# Side-chain substitutions in a nanobody against a Porphyromonadaceae sorting domain protein

The binder covers a surface of β-strands and adjoining loops, where glutamates lie among valine, threonine and histidine side chains. This surface belongs to the secretion system C-terminal sorting domain-containing protein of a Porphyromonadaceae bacterium, and the sequence used may be a single domain of it. The binder is a 120-residue nanobody (VHH).

Target sequence: MCVAFLFSAFSVEKSEEIKFDYQDKIALSREGGTTRSGSPITVEAENTREELTLHIQNYTGAATVEISGGRTFRRVNFDVQGEAVEVINIATLRAGTYTLRVILDSETYVGILTQRQYGR

Starting design: QVQLQESGGGLVQPGGSLRLSCAASGLTSSAYMMSWYRQAPGKERELVATTMSSFGKIQYADSVKGRFTISRDNAKNTVSLQMNSLKPEDTAVYYCNLLEYREGGTPDYWGQGTQVTVSS

Here is the predicted structure of the unmutated complex.
Amino acid sequence: MCVAFLFSAFSVEKSEEIKFDYQDKIALSREGGTTRSGSPITVEAENTREELTLHIQNYTGAATVEISGGRTFRRVNFDVQGEAVEVINIATLRAGTYTLRVILDSETYVGILTQRQYGR
Amino acid sequence: QVQLQESGGGLVQPGGSLRLSCAASGLTSSAYMMSWYRQAPGKERELVATTMSSFGKIQYADSVKGRFTISRDNAKNTVSLQMNSLKPEDTAVYYCNLLEYREGGTPDYWGQGTQVTVSS
Repeated sequence: MCVAFLFSAFSVEKSEEIKFDYQDKIALSREGGTTRSGSPITVEAENTREELTLHIQNYTGAATVEISGGRTFRRVNFDVQGEAVEVINIATLRAGTYTLRVILDSETYVGILTQRQYGR
Repeated sequence: QVQLQESGGGLVQPGGSLRLSCAASGLTSSAYMMSWYRQAPGKERELVATTMSSFGKIQYADSVKGRFTISRDNAKNTVSLQMNSLKPEDTAVYYCNLLEYREGGTPDYWGQGTQVTVSS
């Protein structure tokens, strides 16, 4: 399933929406080398307390997502056909920070996933 | 089960404006994409505008850029399409579509459609 996507960020004036609609943007950096800029893969990630959402564009191949921190290790594999949106349930992660790795054939993207406590 | 309800269609003169709304109920994921499609008699259904719940992504068909604006109201789970500078060629049935990204699948849902008629 592939669909085309575009975006602007959700408005911050909705300060009363502190529940599951609030999404944390995860900054991702390439690790271990850069693919040629003329073929730009884009990888974006956001999370709520319940779900981690990934958006991968301009890539075809296998993808692996790893979440690690302390004694926690989670791995999810999926295929991408030019573009994919993948959702991973993270409701069972305890509050804290985790390393998020998105592993593609030639590149790995790394960021920090923050699992919030209830009410914050 | 997601249900979609469109409203706001009608008859308008060329150069006029209409605002379509699509209300979603039954969502179980924070990751979804809402789109407006339209279908004129004898033509195939075409994408008009799309917005994603995450990542700030919005896309428009070239034929409506600068005239139509898609927006999302998370408090009401509603997507709107503000249509300005309407032309006779915008006459169509407009359909709301929602793709719900869930662990294990990506179901999509369609509204019943709302008629927009631009007539001099």

Residues are numbered sequentially along each chain rather than by an antibody scheme, and those of the target are always identified as such. All structures and outcomes are computed, and none has been confirmed by experiment.

In the starting model, CDR1 meets target Q23, E51 and T53, CDR2 lies against target residues 44–46 and 53–55, and CDR3 reaches target V85. All three loops also touch the target's N-terminal segment. Each step alters the working design, meaning the best one so far, and is compared with it.

## The CDR loops on the strand surface

Step 1 combines S29P in CDR1 with Y101N in CDR3. S29 hydrogen-bonds to target E51, and Y101 packs against target V85. With this pair, the binder likely ranks far below the working design, and the model cannot place it reliably. Proline has no hydroxyl to offer the glutamate, and asparagine has little nonpolar surface for the valine, so either could be responsible.

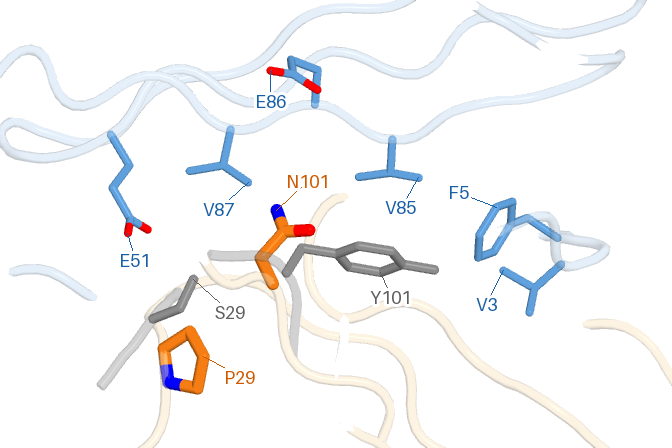
S29P and Y101N near target E51 and V85, with the variant laid onto the earlier pose; old side chains are gray, new ones orange and target residues blue. Only one of the repeated predictions is pictured each time, with dashes for its possible hydrogen bonds; the text counts only contacts that most of the models share.

Step 2 makes A31Q in CDR1, where the alanine methyl group rests on target T53. It would seem that this leaves predicted affinity much lower. No dependable binding mode emerges, possibly because a spot that fits a methyl group has no room for glutamine.

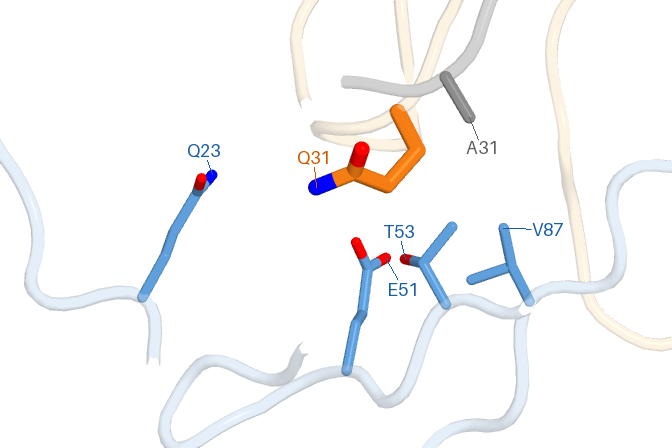
A31Q with target Q23, E51, T53 and V87.

Step 3 introduces G56I and I58G in CDR2, where neither original residue touches the target consistently. Our calculations indicate that the pair strongly disfavors complex formation and leaves the binder's placement uncertain. Lost contacts do not explain this, but removing one glycine and adding another may reshape the loop that presents F55 and K57.

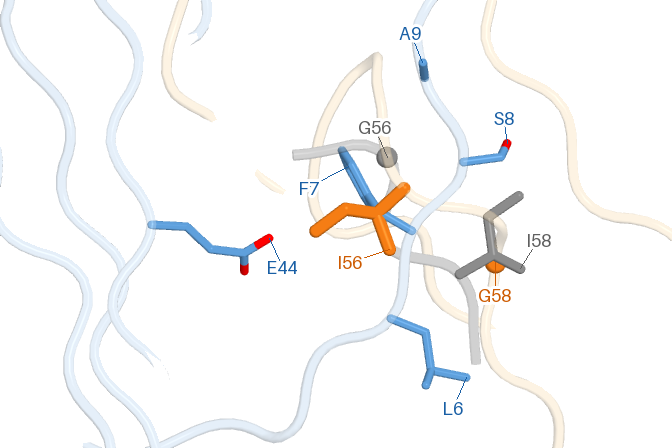
G56I and I58G, laid onto the earlier pose, with target L6, F7, S8, A9 and E44.

Step 4 makes K57R. This CDR2 lysine forms a salt bridge with target E44 and lies against target F7. With arginine, the binder likely ranks below the working design, and its position becomes unclear. Since the charge is preserved, the broader guanidinium group may be the poorer fit.

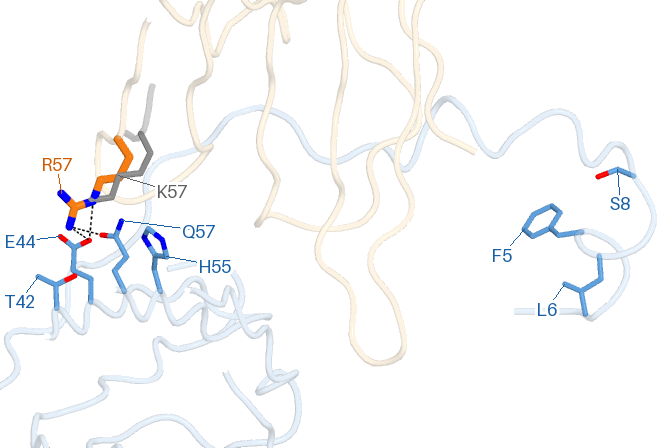
K57R with target residues including E44, H55 and Q57.

Step 5 makes E103Q in CDR3, where the glutamate only grazes target V87 and N89. It would seem that predicted affinity stays about where it was. The binder shifts and Q103 hydrogen-bonds to the backbone of target N89, but the bond brings no clear net gain. The starting design remains the working design.

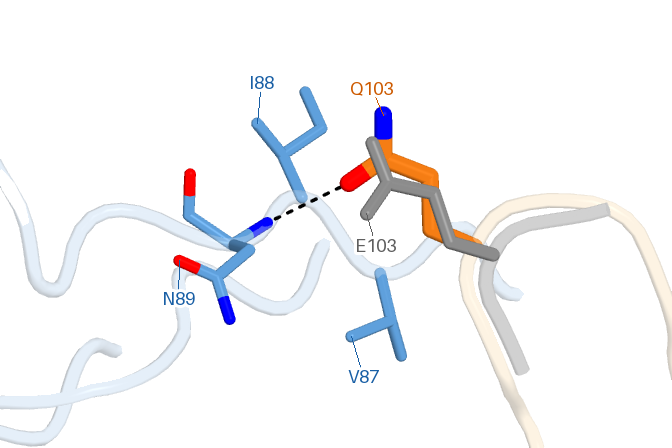
E103Q with target V87, I88 and N89.

## CDR1 and the region around target T53

Step 6 makes A31E, again replacing the methyl group on target T53. Our calculations indicate that this strongly disfavors the complex, for which no reliable arrangement is found. A negative charge near target E51 may be unwelcome, but neutral glutamine also fares badly, making size the simpler shared explanation.

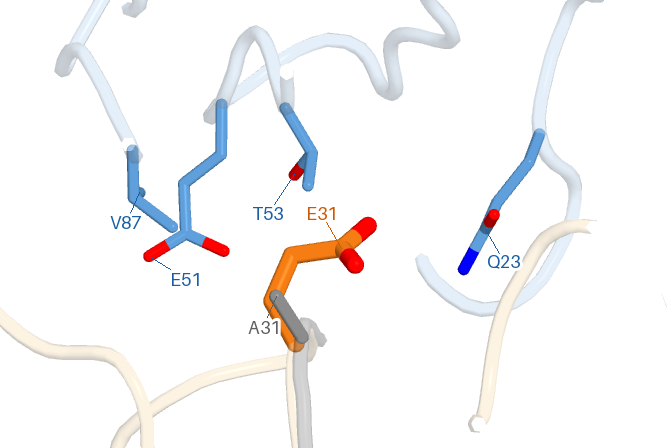
A31E, laid onto the earlier pose, with target Q23, E51, T53 and V87.

Step 7 makes T28R at a CDR1 position that only brushes target E51. With arginine, the binder likely ranks above the working design, and the substitution is carried forward. The binder settles differently, yet R28 has no persistent partner on the target. The contacts therefore do not explain the gain, although longer-range attraction to this acidic surface is conceivable.

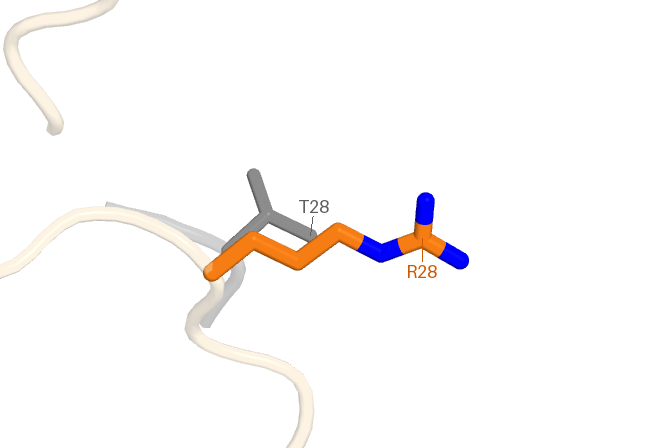
T28R, with no target residue near enough to be drawn.

Step 8 pairs A31N with F55L. A31 sits on target T53, while the F55 ring in CDR2 spreads over target E44, A45, E46, T53, L54 and H55, and its backbone hydrogen-bonds to target E46. It would seem that the pair leaves predicted affinity far lower, with no well-defined complex. Asparagine may crowd the first site and leucine underfill the second, but their effects cannot be separated.

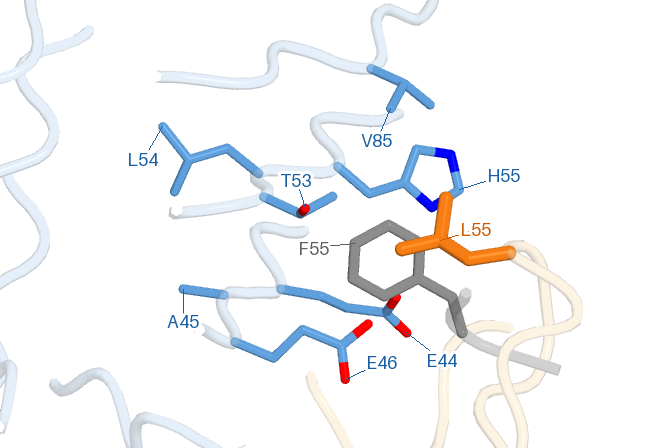
F55L with target E44, A45, E46, T53, L54 and H55.

## The CDR edges and neighboring target loops

Step 9 combines M33T in CDR1 with E103Q. In the current working design, M33 has no lasting target contact, and E103 already hydrogen-bonds to the backbone of target N89. Our calculations indicate that the pair favors complex formation, and both substitutions are kept. Q103 retains the bond and T33 stays clear of the target, while a shift of the binder lets framework N74 hydrogen-bond to the backbone of target K19. That repositioning may help, as may the loss of a negative charge. E103Q alone was neutral in an earlier background and M33T is not tested alone, so neither can take the credit.

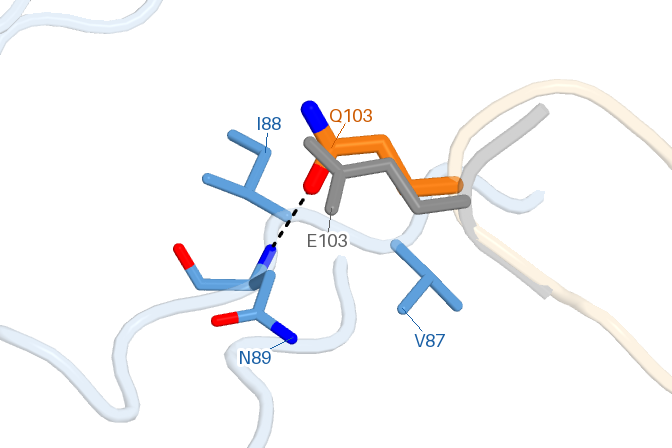
E103Q with target V87, I88 and N89.

Step 10 introduces S54D and G56S in CDR2. S54 hydrogen-bonds to target Q23, and G56 lightly touches target F20. With both changes, the binder likely ranks far below the working design and has no settled placement. Aspartate may be repelled by target E46, or the loop may need glycine's backbone freedom, which step 3 also removed.

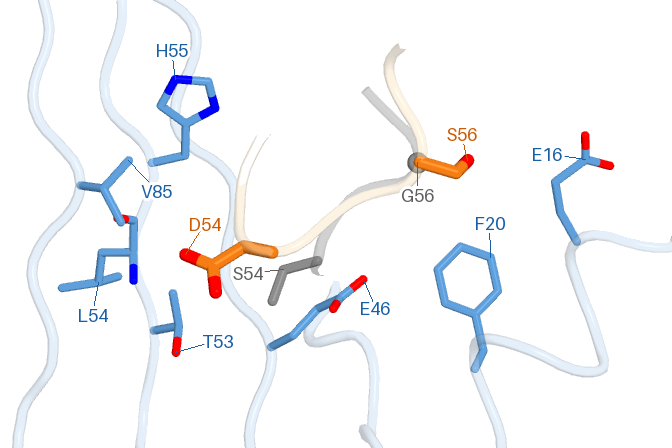
S54D and G56S, laid onto the earlier pose, with target residues including F20, E46 and T53.

Step 11 pairs A31T with Y101I, altering the residues that rest on target T53 and V85, respectively. It would seem that predicted affinity falls steeply, and the model finds no trustworthy docking. Both new side chains branch close to the backbone and may fit poorly, but this step cannot show which matters more.

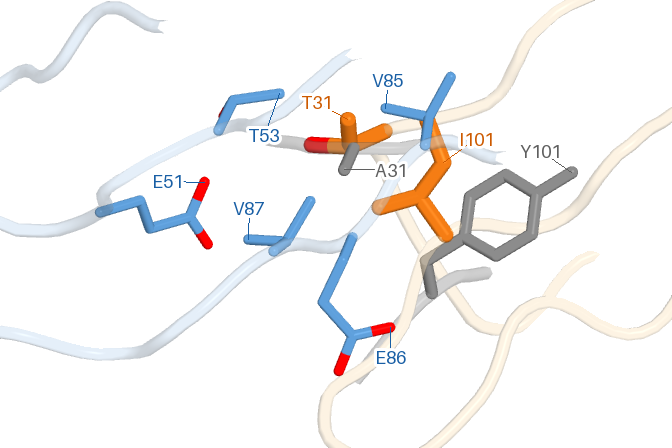
A31T and Y101I with target E51, T53, V85, E86 and V87.

Step 12 makes S54N, replacing the serine that hydrogen-bonds to target Q23. Our calculations indicate that this is roughly neutral toward complex formation, and it is not adopted. N54 keeps that bond, adds one to target E46 and packs against target T53, while binder M52 loses its contact with target H55. The gains and the loss may cancel.

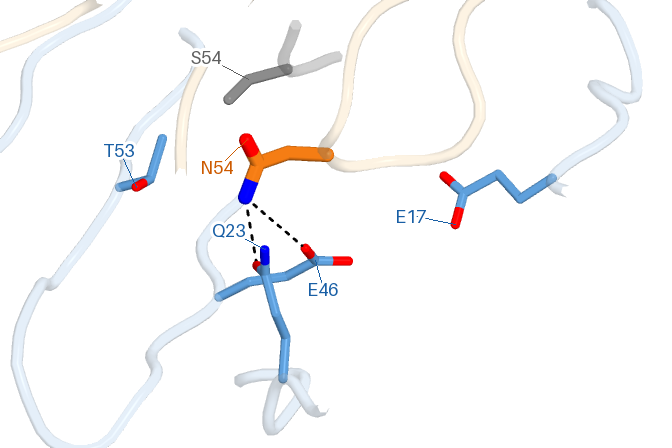
S54N with target E17, Q23, E46 and T53.

Step 13 combines S30Y in CDR1 with G105T in CDR3. S30 hydrogen-bonds to target Q23 and E51 through its backbone and to target E51 through its hydroxyl, whereas G105 has no regular target contact. With the pair, the binder likely ranks above the working design, and both substitutions are carried forward.

Y30 keeps the backbone bond to target E51 and lies against target T48, E50 and E51, while T105 makes no stable contact. As the binder shifts, S54 trades its bond to target Q23 for bonding and packing with target E46, Q103 packs against target V87, and N74 loses its bond to target K19. The broad tyrosine ring is a plausible source of the gain, but an indirect effect of T105 cannot be excluded.

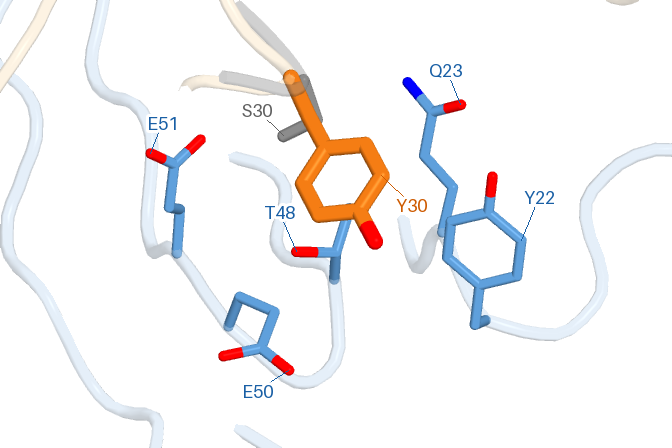
S30Y with target Y22, Q23, T48, E50 and E51.

## CDR3 along target V85–N89 and the CDR2 ring

Step 14 makes Q103M. The glutamine packs against target V87 and I88 and hydrogen-bonds to the backbone of target N89. It would seem that methionine leaves predicted affinity lower. M103 only skims target V87 and N89, the binder moves, and S54 stops packing against target E46. Despite the nonpolar neighbors, a polar tip may be needed to hold this side chain against the strand.

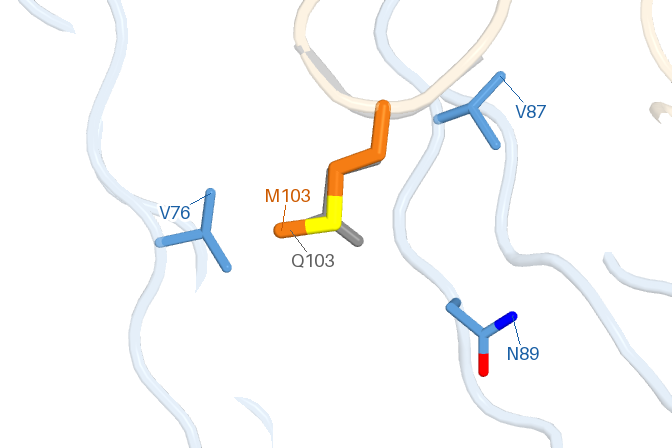
Q103M with target V76, V87 and N89, the old binder laid onto the new pose.

Step 15 pairs F55N with G104P. F55 covers target residues 44–46 and 53–55, and G104 in CDR3 has no consistent partner. Our calculations indicate that the pair strongly disfavors complex formation, leaving the binding mode unresolved. Asparagine gives up the ring's broad packing surface, and proline could also distort CDR3 beside Q103.

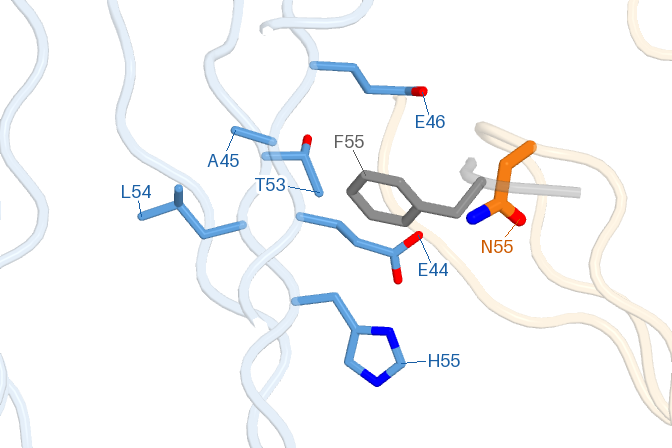
F55N, laid onto the earlier pose, with target E44, A45, E46, T53, L54 and H55.

Step 16 makes Y101L alone, replacing the ring that lies on target V85. With leucine, the binder likely ranks far below the working design and cannot be positioned with confidence. Leucine is a reasonable partner for valine in general, so the loss suggests that tyrosine's shape, reach or hydroxyl matters here.

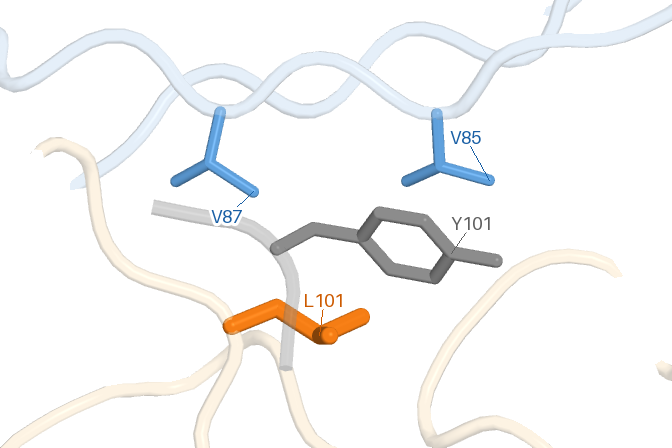
Y101L with target V85 and V87.

Step 17 combines F55Y with Y101L, changing the ring over target residues 44–46 and 53–55 along with the ring on target V85. It would seem that predicted affinity is much lower, and no convincing complex forms in the model. Y101L produces such a loss by itself, so this step says little about an added hydroxyl at position 55.

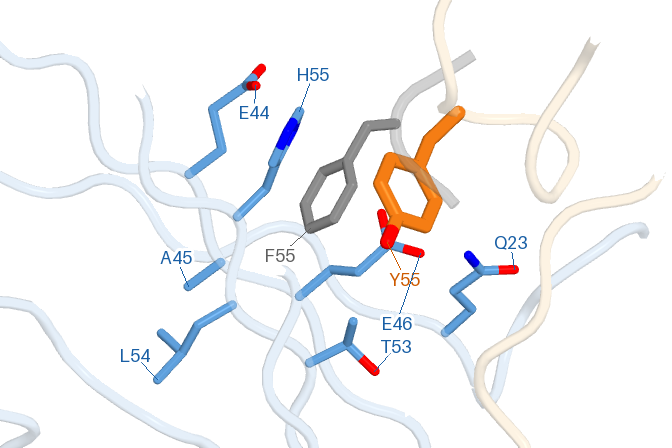
F55Y, laid onto the earlier pose, with target residues including E44, E46, T53 and H55.

Step 18 makes F55I alone, at the same contact across target residues 44–46 and 53–55. Our calculations indicate that it strongly disfavors the complex, and the binder's placement is again uncertain. A compact, branched side chain probably cannot span both strands as a flat ring does, which is also consistent with the pairs containing leucine or asparagine here.

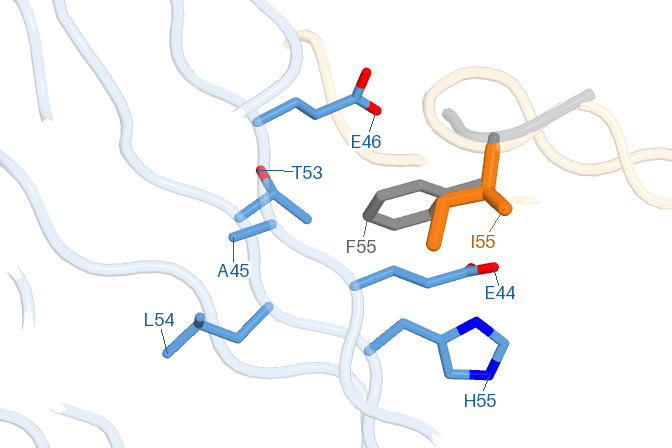
F55I with target E44, A45, E46, T53, L54 and H55.

Step 19 makes Y101I alone, replacing the tyrosine on target V85. With isoleucine, the binder likely ranks far below the working design. A complex is still modelled, in which I101 packs against target V85 and V87 and binder M52 also reaches target V85, but S54 loses both its bond and its packing with target E46. These contacts do not fully explain so large a drop. Together with Y101L, the result suggests that tyrosine helps seat the binder in a way these aliphatic residues cannot.

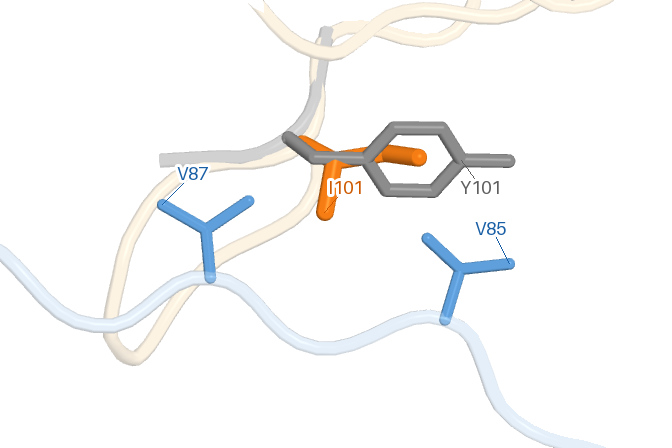
Y101I with target V85 and V87, the old binder laid onto the new pose.

## The resulting interface

The best design overall comes from step 13 and carries T28R, S30Y, M33T, E103Q and G105T. It is predicted to bind far better than the starting design, and its interface is modelled with confidence.

Final design: QVQLQESGGGLVQPGGSLRLSCAASGLRSYAYTMSWYRQAPGKERELVATTMSSFGKIQYADSVKGRFTISRDNAKNTVSLQMNSLKPEDTAVYYCNLLEYRQGTTPDYWGQGTQVTVSS

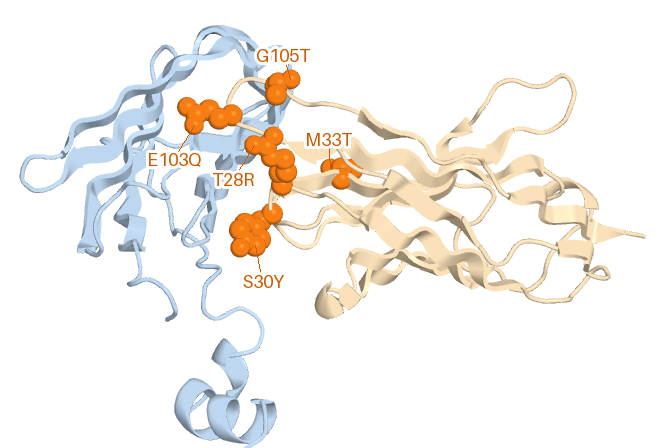
The whole final complex, with the target in pale blue, the binder in pale orange and the side chains that differ from the start as orange spheres.

The predictions favor a binder that keeps phenylalanine at 55 across target residues 44–46 and 53–55, tyrosine at 101 on target V85, and a small alanine at 31 on target T53. Lysine suits position 57, where it pairs with target E44 and lies against target H55. Around these, the favored design uses S29 to hydrogen-bond to target E51, a small neutral polar residue at 54 for target E46, and glutamine at 103 to follow target V87 and I88 and bond to the backbone of target N89. Framework N74 rests on target F20.

The predicted gains arise at the margins, from arginine at 28 and from the pairs M33T with E103Q and S30Y with G105T, the latter placing a ring over target T48, E50 and E51. The calculations argue against enlarging residue 31, replacing the rings at 55 or 101 with aliphatic side chains, and using arginine at 57 or methionine at 103. They also suggest caution with new prolines, aspartate at 54 and loss of glycine at 56, although those changes appear only in pairs.